Mutating a minibinder against 7,8-dihydroneopterin aldolase

The target was bacterial 7,8-dihydroneopterin aldolase: MIIKINEIQLFGYHGLYEEEKENGQNFIISLSIDIDYMDNNDKIENTLDYTKILNEVKDTFNQKRYNLIESLAVAISDNLMTNKKIKSLDISIKKESPPIDAKLSSVEVNLRKIR

The starting minibinder was: GEEEEKELIKKAKKVKDYNPYIKMLLKVYTRLKRKLKEAEKNPGSPETKKRIKQLKQKIEGAVYLLDFNVKKVLKEIAAAQ

The two are predicted to dock like this:
């Protein structure tokens, strides 16, 4: 079973550029999580608690500044993969309007972790 | 409120050497407060009102991250005792 948690918006200071460290920016985080589903009378212990997932994402995002969003993606995915119900995880991290001399909507990193 | 924010900044200054992110966030907070104070001296234009709103939002973001990391450091200090 695939559970998707789409477009978690968080503000932070991740990035290599001084403007990113000084001003911060919004980041958009999306997850696609493959779990072993066992139907057991509509009970939460048989599925993923998405509130716990959101809290783990927020905690990892907030507790440290990363120079590279790929490093942030690795940190979030490694912490989430400690939940043994997760068979595989796809994470997408976008940063809005990075300080580069180009017209673009975002820069995005995608990472897949498999058990 | 302002009183809770002042207490947070006081705590953050006491623990800043435990966590370089707190030290960085204090610099950001101080810069933003200075800019807000300066912008509030010249109210009136729609551009200035928009800038004040944006500065207040950025300050709220910095305060949130400071609070999160100060609590984390204080919890770690308590656990080491």
């Amino acid at each position: 079973m695939i559970i998707k948690i789409n477009e978690i918006q968080l503000f932070g200071y991740h990035g290599l550029y001084e403007e990113e460290k000084e001003n911060g920016q919004n980041f958009i985080i999306s997850l696609s999580i493959d779990i072993d589903y066992m139907d057991n009378n509509d009970k939460i212990e048989n599925t993923l608690d998405y509130t716990k997932i959101l809290n783990e994402v927020k905690d990892t995002f907030n507790q440290k500044r990363y120079n590279l969003i790929e490093s942030l993606a690795v940190a979030i995915s490694d912490n989430l993969m400690t939940n043994k119900k997760i068979k595989s995880l796809d994470i997408s991290i976008k940063k809005e309007s990075p300080p580069i001399d180009a017209k673009l909507s975002s820069v995005e990193v995608n990472l897949r972790k498999i058990r | 409120g302002e009183e809770e924010e002042k207490e947070l900044i006081k705590k953050a200054k006491k623990v800043k050497d435990y966590n370089p992110y707190i030290k960085m966030l204090l610099k950001v907070y101080t810069r933003l407060k200075r800019k807000l104070k300066e912008a509030e001296k010249n109210p009136g234009s729609p551009e200035t009102k928009k800038r004040i709103k944006q500065l207040k939002q950025k300050i709220e973001g910095a305060v949130y991250l400071l609070d999160f990391n100060v609590k984390k450091v204080l919890k770690e200090i308590a656990a080491a005792q």

All structures and binding outcomes described here were predicted by computation, and none was measured in an experiment.

1. The starting design served as the first reference, the best design so far against which a mutation was judged. K72R changed a lysine in helix 3 of the binder that rested against target Q63. The design ranked about level with the reference, and K72 was kept. Arginine preserved the contact and added a hydrogen bond to Q63, which may have been worth little because both polar groups could also bond to water.

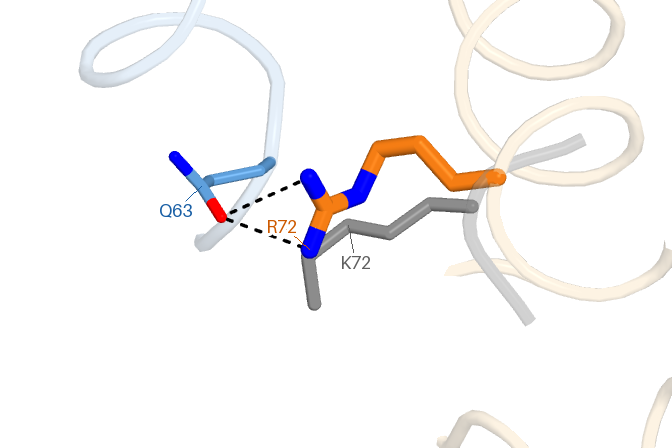
Close-up of K72R with target Q63, showing the old side chain in gray, the new one in orange and the target residue in blue. Dashes in these pictures mark polar contacts in a single prediction; some don't hold up in repeat predictions, and the text doesn't count them.

2. Y64F removed the hydroxyl from a binder tyrosine in helix 3 that only grazed target N62. Predicted affinity was essentially unchanged, so the reference stood. Phenylalanine made the same marginal contact, suggesting that the hydroxyl contributed little to the interface.

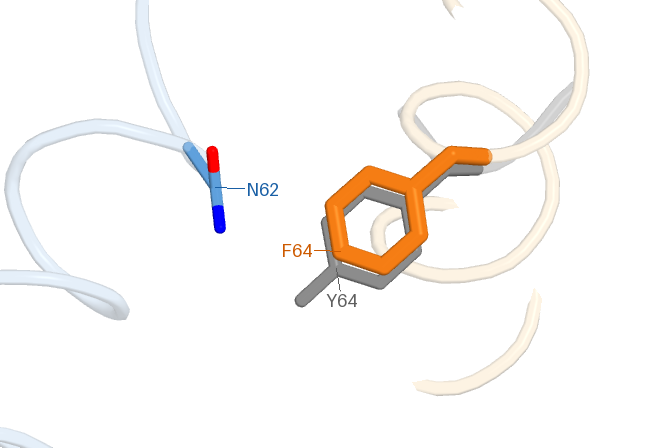
The binder mutation Y64F beside target N62.

3. In helix 2, binder Y21 lay against target K64 and R65, and Y21R exchanged its aromatic ring for a positively charged side chain. The design ranked far lower and was dropped. No reliable binding pose emerged, leaving no new contacts to interpret. Repulsion from the two basic target residues, together with loss of the ring, was a plausible cause.

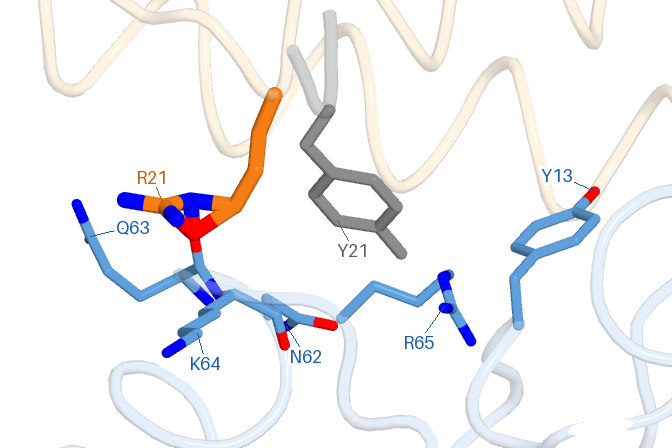
Y21R shown with target Y13, N62, Q63, K64 and R65.

4. Y21L replaced the same binder tyrosine, the partner of target K64 and R65, with a branched hydrocarbon. The modelled interface deteriorated, and tyrosine stayed. Leucine still touched K64 but no longer reached R65. A broad ring can lie along the long side chains of lysine and arginine, which the shorter leucine probably covered less well.

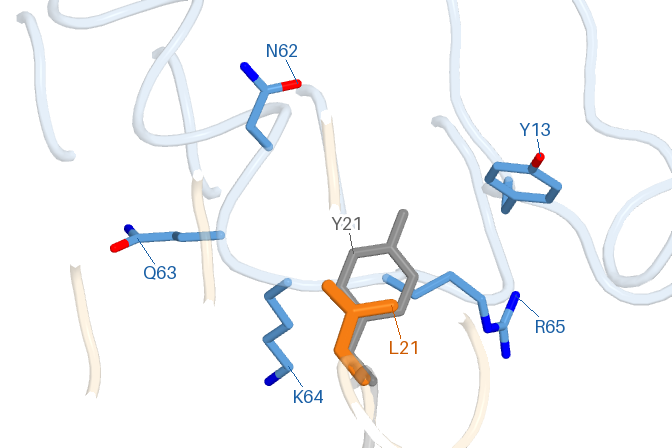
Y21L shown with target Y13, N62, Q63, K64 and R65.

5. Binder F68, in helix 3, sat against target D59, N62 and Q63. The mutation F68R was computed to be strongly unfavorable and was not retained. Arginine formed a salt bridge with D59 and stayed against N62, but lost Q63. Charged groups give up some water when they pair, and this pairing apparently could not repay the loss of the ring's packing.

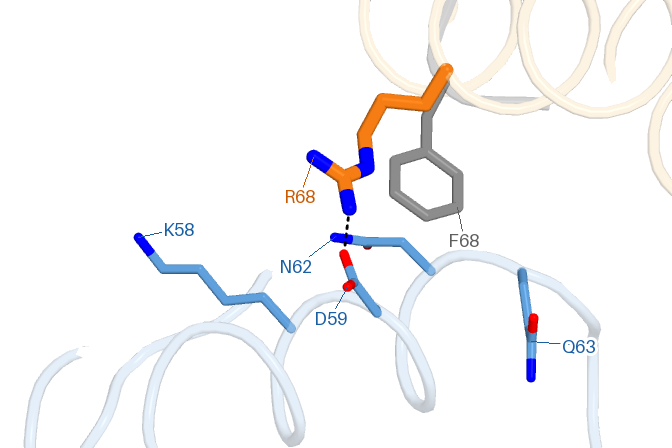
F68R with K58, D59, N62 and Q63 of the target.

6. F68M put a flexible, nonpolar side chain in place of the binder ring that spanned target D59, N62 and Q63. Predicted affinity fell sharply, leaving the reference as it was. Methionine contacted only N62, so hydrophobic character alone seemed insufficient on this stretch of target helix.

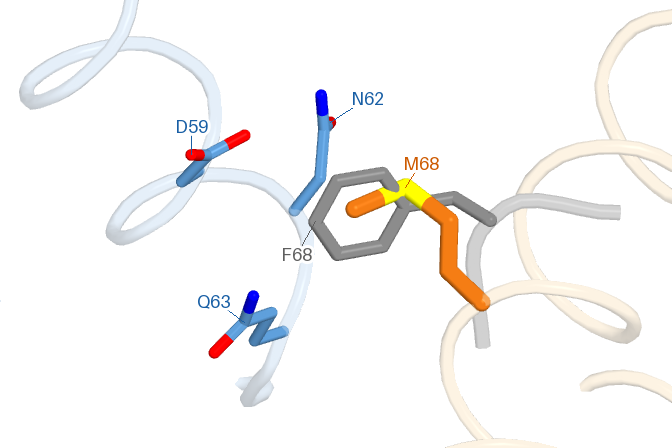
F68M next to target D59, N62 and Q63.

7. With F68V, the binder phenylalanine facing target D59, N62 and Q63 became a small, branched valine. The design ranked about the same as the reference and did not replace it. Valine touched only N62, but binder K72 gained a hydrogen bond to the backbone of target Q63. That bond may have offset the lost packing, an example of why contacts beyond the mutated residue deserve attention.

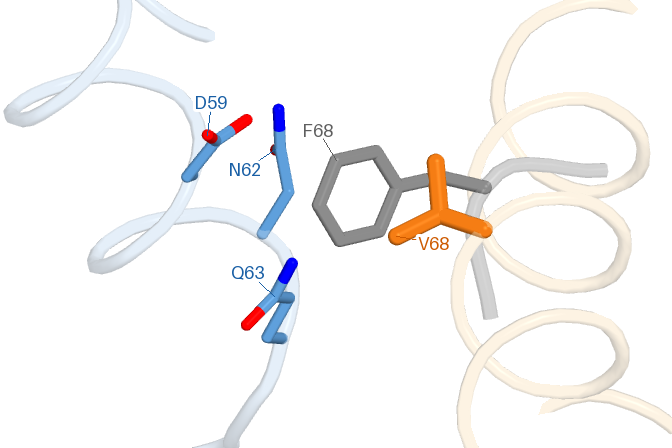
F68V next to target D59, N62 and Q63.

8. K16A shortened a lysine in binder helix 1 that had no persistent contact with the target. The mutation was computed to be roughly neutral and was not carried forward. Alanine made no lasting contact either, as expected for a position outside the interface.

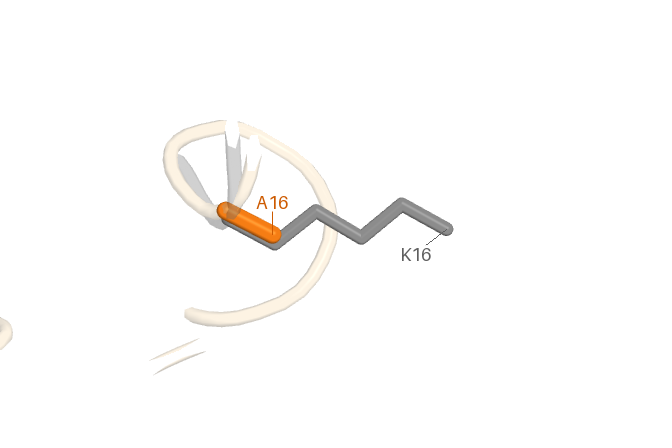
The binder mutation K16A, with no target residue near enough to be drawn.

9. F68N placed a small polar amide where the binder's ring met target D59, N62 and Q63. The modelled interface deteriorated severely, and F68 remained. Asparagine only brushed N62. It probably gave up most of the packing without the compensating hydrogen bond that had accompanied valine.

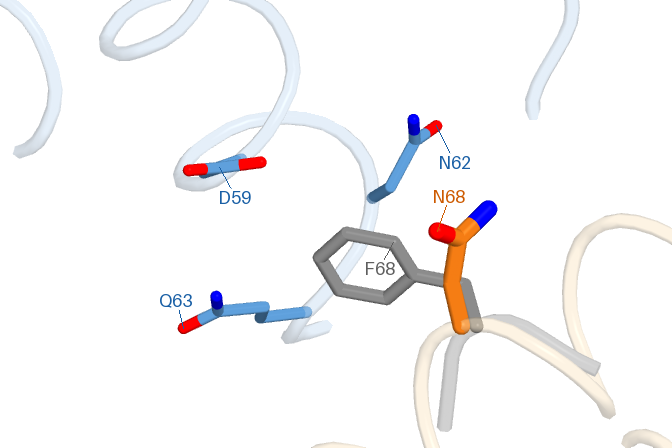
F68N alongside target D59, N62 and Q63.

10. Binder M24, in helix 2, leaned on target Y13 and R65, and M24F made it aromatic. Predicted affinity rose, and this design became the reference. Phenylalanine kept both contacts and also reached target K21, while binder Y21 gained a contact with target Q63. The broader, more rigid side chain likely filled the space beside the target's loops more completely than methionine had.

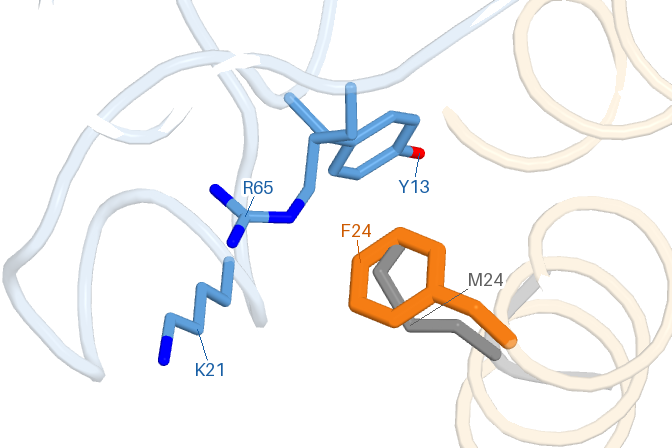
M24F among target Y13, K21 and R65.

11. On the reference carrying M24F, L65W enlarged a leucine in binder helix 3 that touched target Y13 and N62. The design ranked far lower and was discarded. The binder could not be placed on the target with confidence, so the cause remained uncertain. Tryptophan's double ring may have been too bulky for the space that leucine occupied.

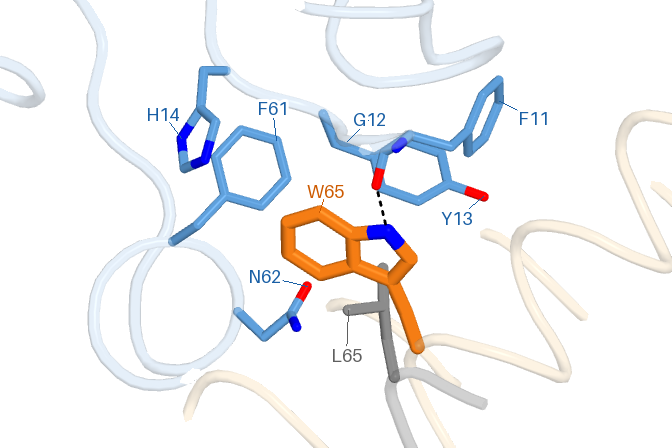
L65W with target F11, G12, Y13, H14, F61 and N62.

12. F68L substituted leucine for the binder ring lying across target D59, N62 and Q63. This mutation was computed to be unfavorable, and the reference kept phenylalanine. Like methionine and valine, leucine retained only the N62 contact. Unlike valine, it brought no new bond elsewhere, which may explain why the lost coverage carried a cost.

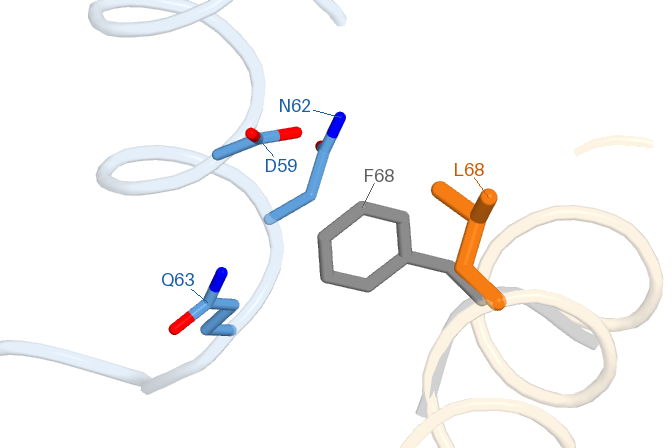
F68L alongside target D59, N62 and Q63.

13. Y21L was made in the presence of F24, where binder Y21 contacted target Q63 as well as K64 and R65. Predicted affinity fell, and the mutation was set aside. Leucine held on to Q63 and K64 but lost R65. The same loss in both backgrounds supported the inference that reaching target R65 was part of the tyrosine's value.

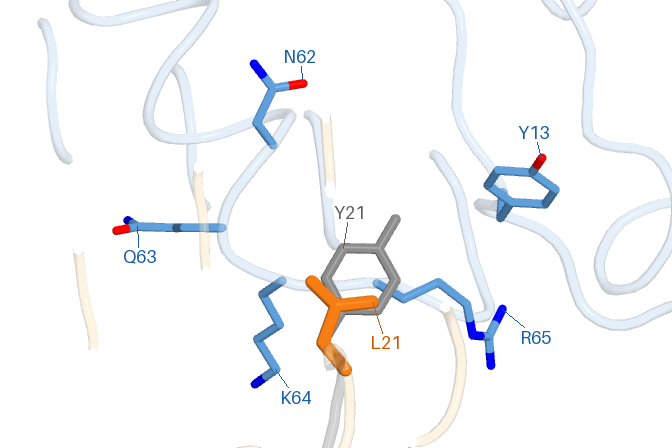
Y21L with target Y13, N62, Q63, K64 and R65.

14. In binder helix 2, V28 rested on target Y13, and V28F swapped it for a large aromatic residue. The mutation was computed to be highly unfavorable and was not adopted. The prediction gave no dependable pose from which to read contacts. One possibility was that the ring crowded Y13 and kept the helix from settling against the target.

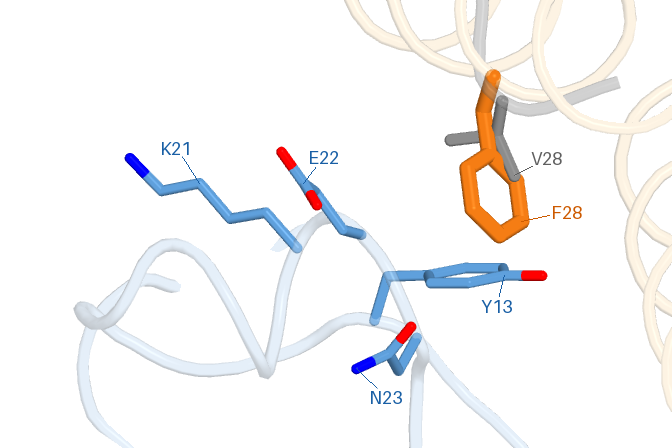
V28F near target Y13, K21, E22 and N23.

15. V28A trimmed the same binder valine, in contact with target Y13, to a methyl group. The modelled interface improved, making M24F/V28A the reference. Alanine still touched Y13, and new contacts appeared elsewhere: binder K35 hydrogen-bonded to target N23, while binder K58 lay against target F11 and hydrogen-bonded to the backbone of target G24. The smaller side chain probably let the binder sit closer, bringing both lysines within reach.

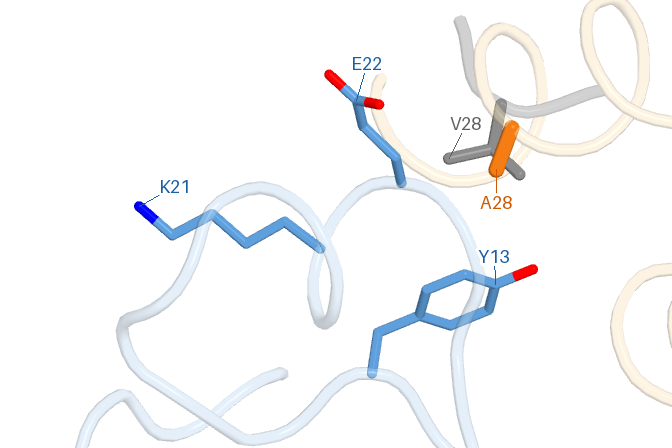
V28A near target Y13, K21 and E22.

16. F68E introduced a negative charge where the binder's phenylalanine covered target D59, N62 and Q63. The design ranked lower than the reference and was not kept. Glutamate made no stable contact with the target. Loss of the ring's packing was the likely cause, perhaps compounded by repulsion from the acidic D59.

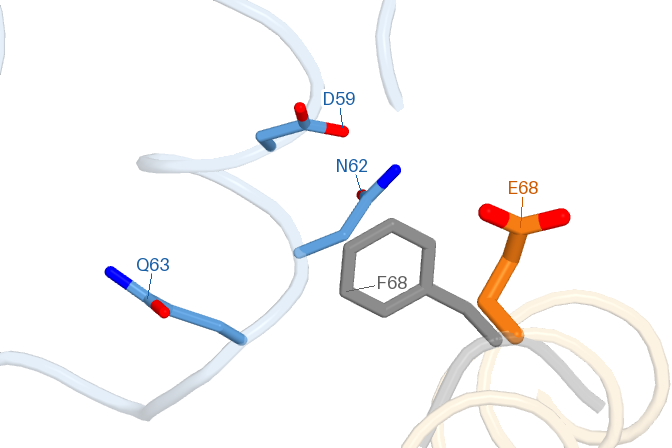
F68E beside target D59, N62 and Q63.

17. A28L lengthened the binder alanine that sat on target Y13. Predicted affinity fell, so alanine stayed. Leucine itself still touched Y13, and binder K72 gained a hydrogen bond to target Q63. However, binder L25 lost its contact with target Y13, binder K35 its bond to target N23, and binder K58 its packing against target F11. The added bulk seemed to prop this part of the interface open, consistent with the size trend across alanine, valine and phenylalanine.

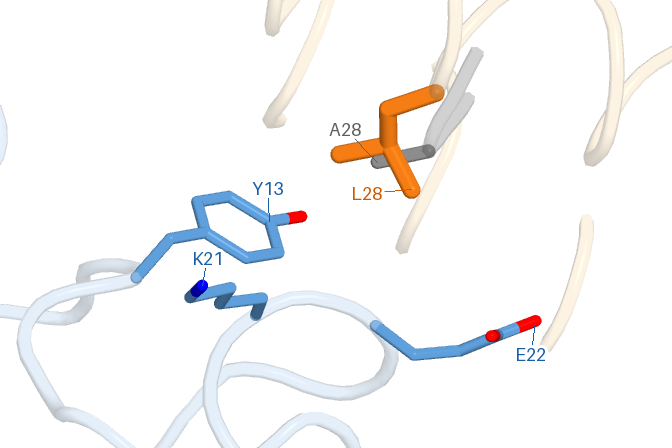
A28L near target Y13, K21 and E22.

18. L32A shortened a leucine in binder helix 2, a turn beyond position 28, that made only glancing contact with target Y13. The design ranked higher and became the reference. Alanine had no persistent contact with the target, so the contacts did not explain the gain. Relief of slight crowding near Y13 was possible but remained a guess.

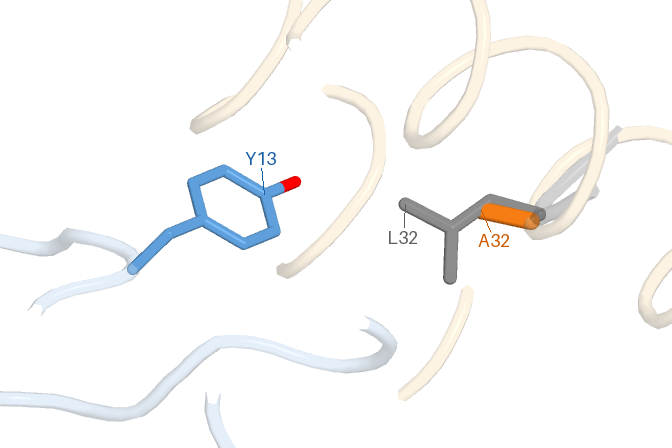
L32A shown with target Y13.

The best design overall, M24F/V28A/L32A, ranked far higher than the starting design and had a confidently predicted interface. Its sequence was: GEEEEKELIKKAKKVKDYNPYIKFLLKAYTRAKRKLKEAEKNPGSPETKKRIKQLKQKIEGAVYLLDFNVKKVLKEIAAAQ

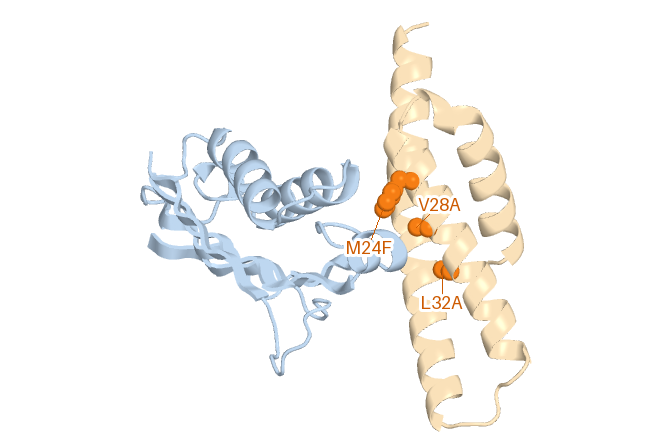
The whole final complex, with the target in pale blue, the binder in pale orange and the side chains of M24F/V28A/L32A as orange spheres.

The predictions favored a binder whose helices 2 and 3 covered target Y13 and the stretch from target D59 to R65. Binder F24, L25, A28 and L65 gathered around Y13, where nonpolar side chains of suitable size appeared to matter. Position 24 did better with phenylalanine than methionine, position 28 did best with alanine, and position 65 did far better with leucine than tryptophan. Alanine was also preferred to leucine at nearby position 32.

Aromatic rings were favored at two other binder positions: Y21 against target Q63, K64 and R65, and F68 against target D59, N62 and Q63. No replacement tried at either ranked higher, and only valine at 68 drew level. Around this core, binder R31 touched target E22, binder K58 touched target F11, and binder K35 and N69 hydrogen-bonded to target N23 and the backbone of target N62, respectively. These residues and L25 were never mutated, so their side-chain preferences remained untested.

The predictions argued against bulky residues at binder position 28, tryptophan at 65, arginine or leucine at 21, and charged, polar or longer aliphatic residues at 68. A new salt bridge or hydrogen bond from the mutated residue was not enough to raise predicted affinity. Overall, they favored broad rings where the target offered a surface to cover, and small side chains where the binder seemed to need room to approach.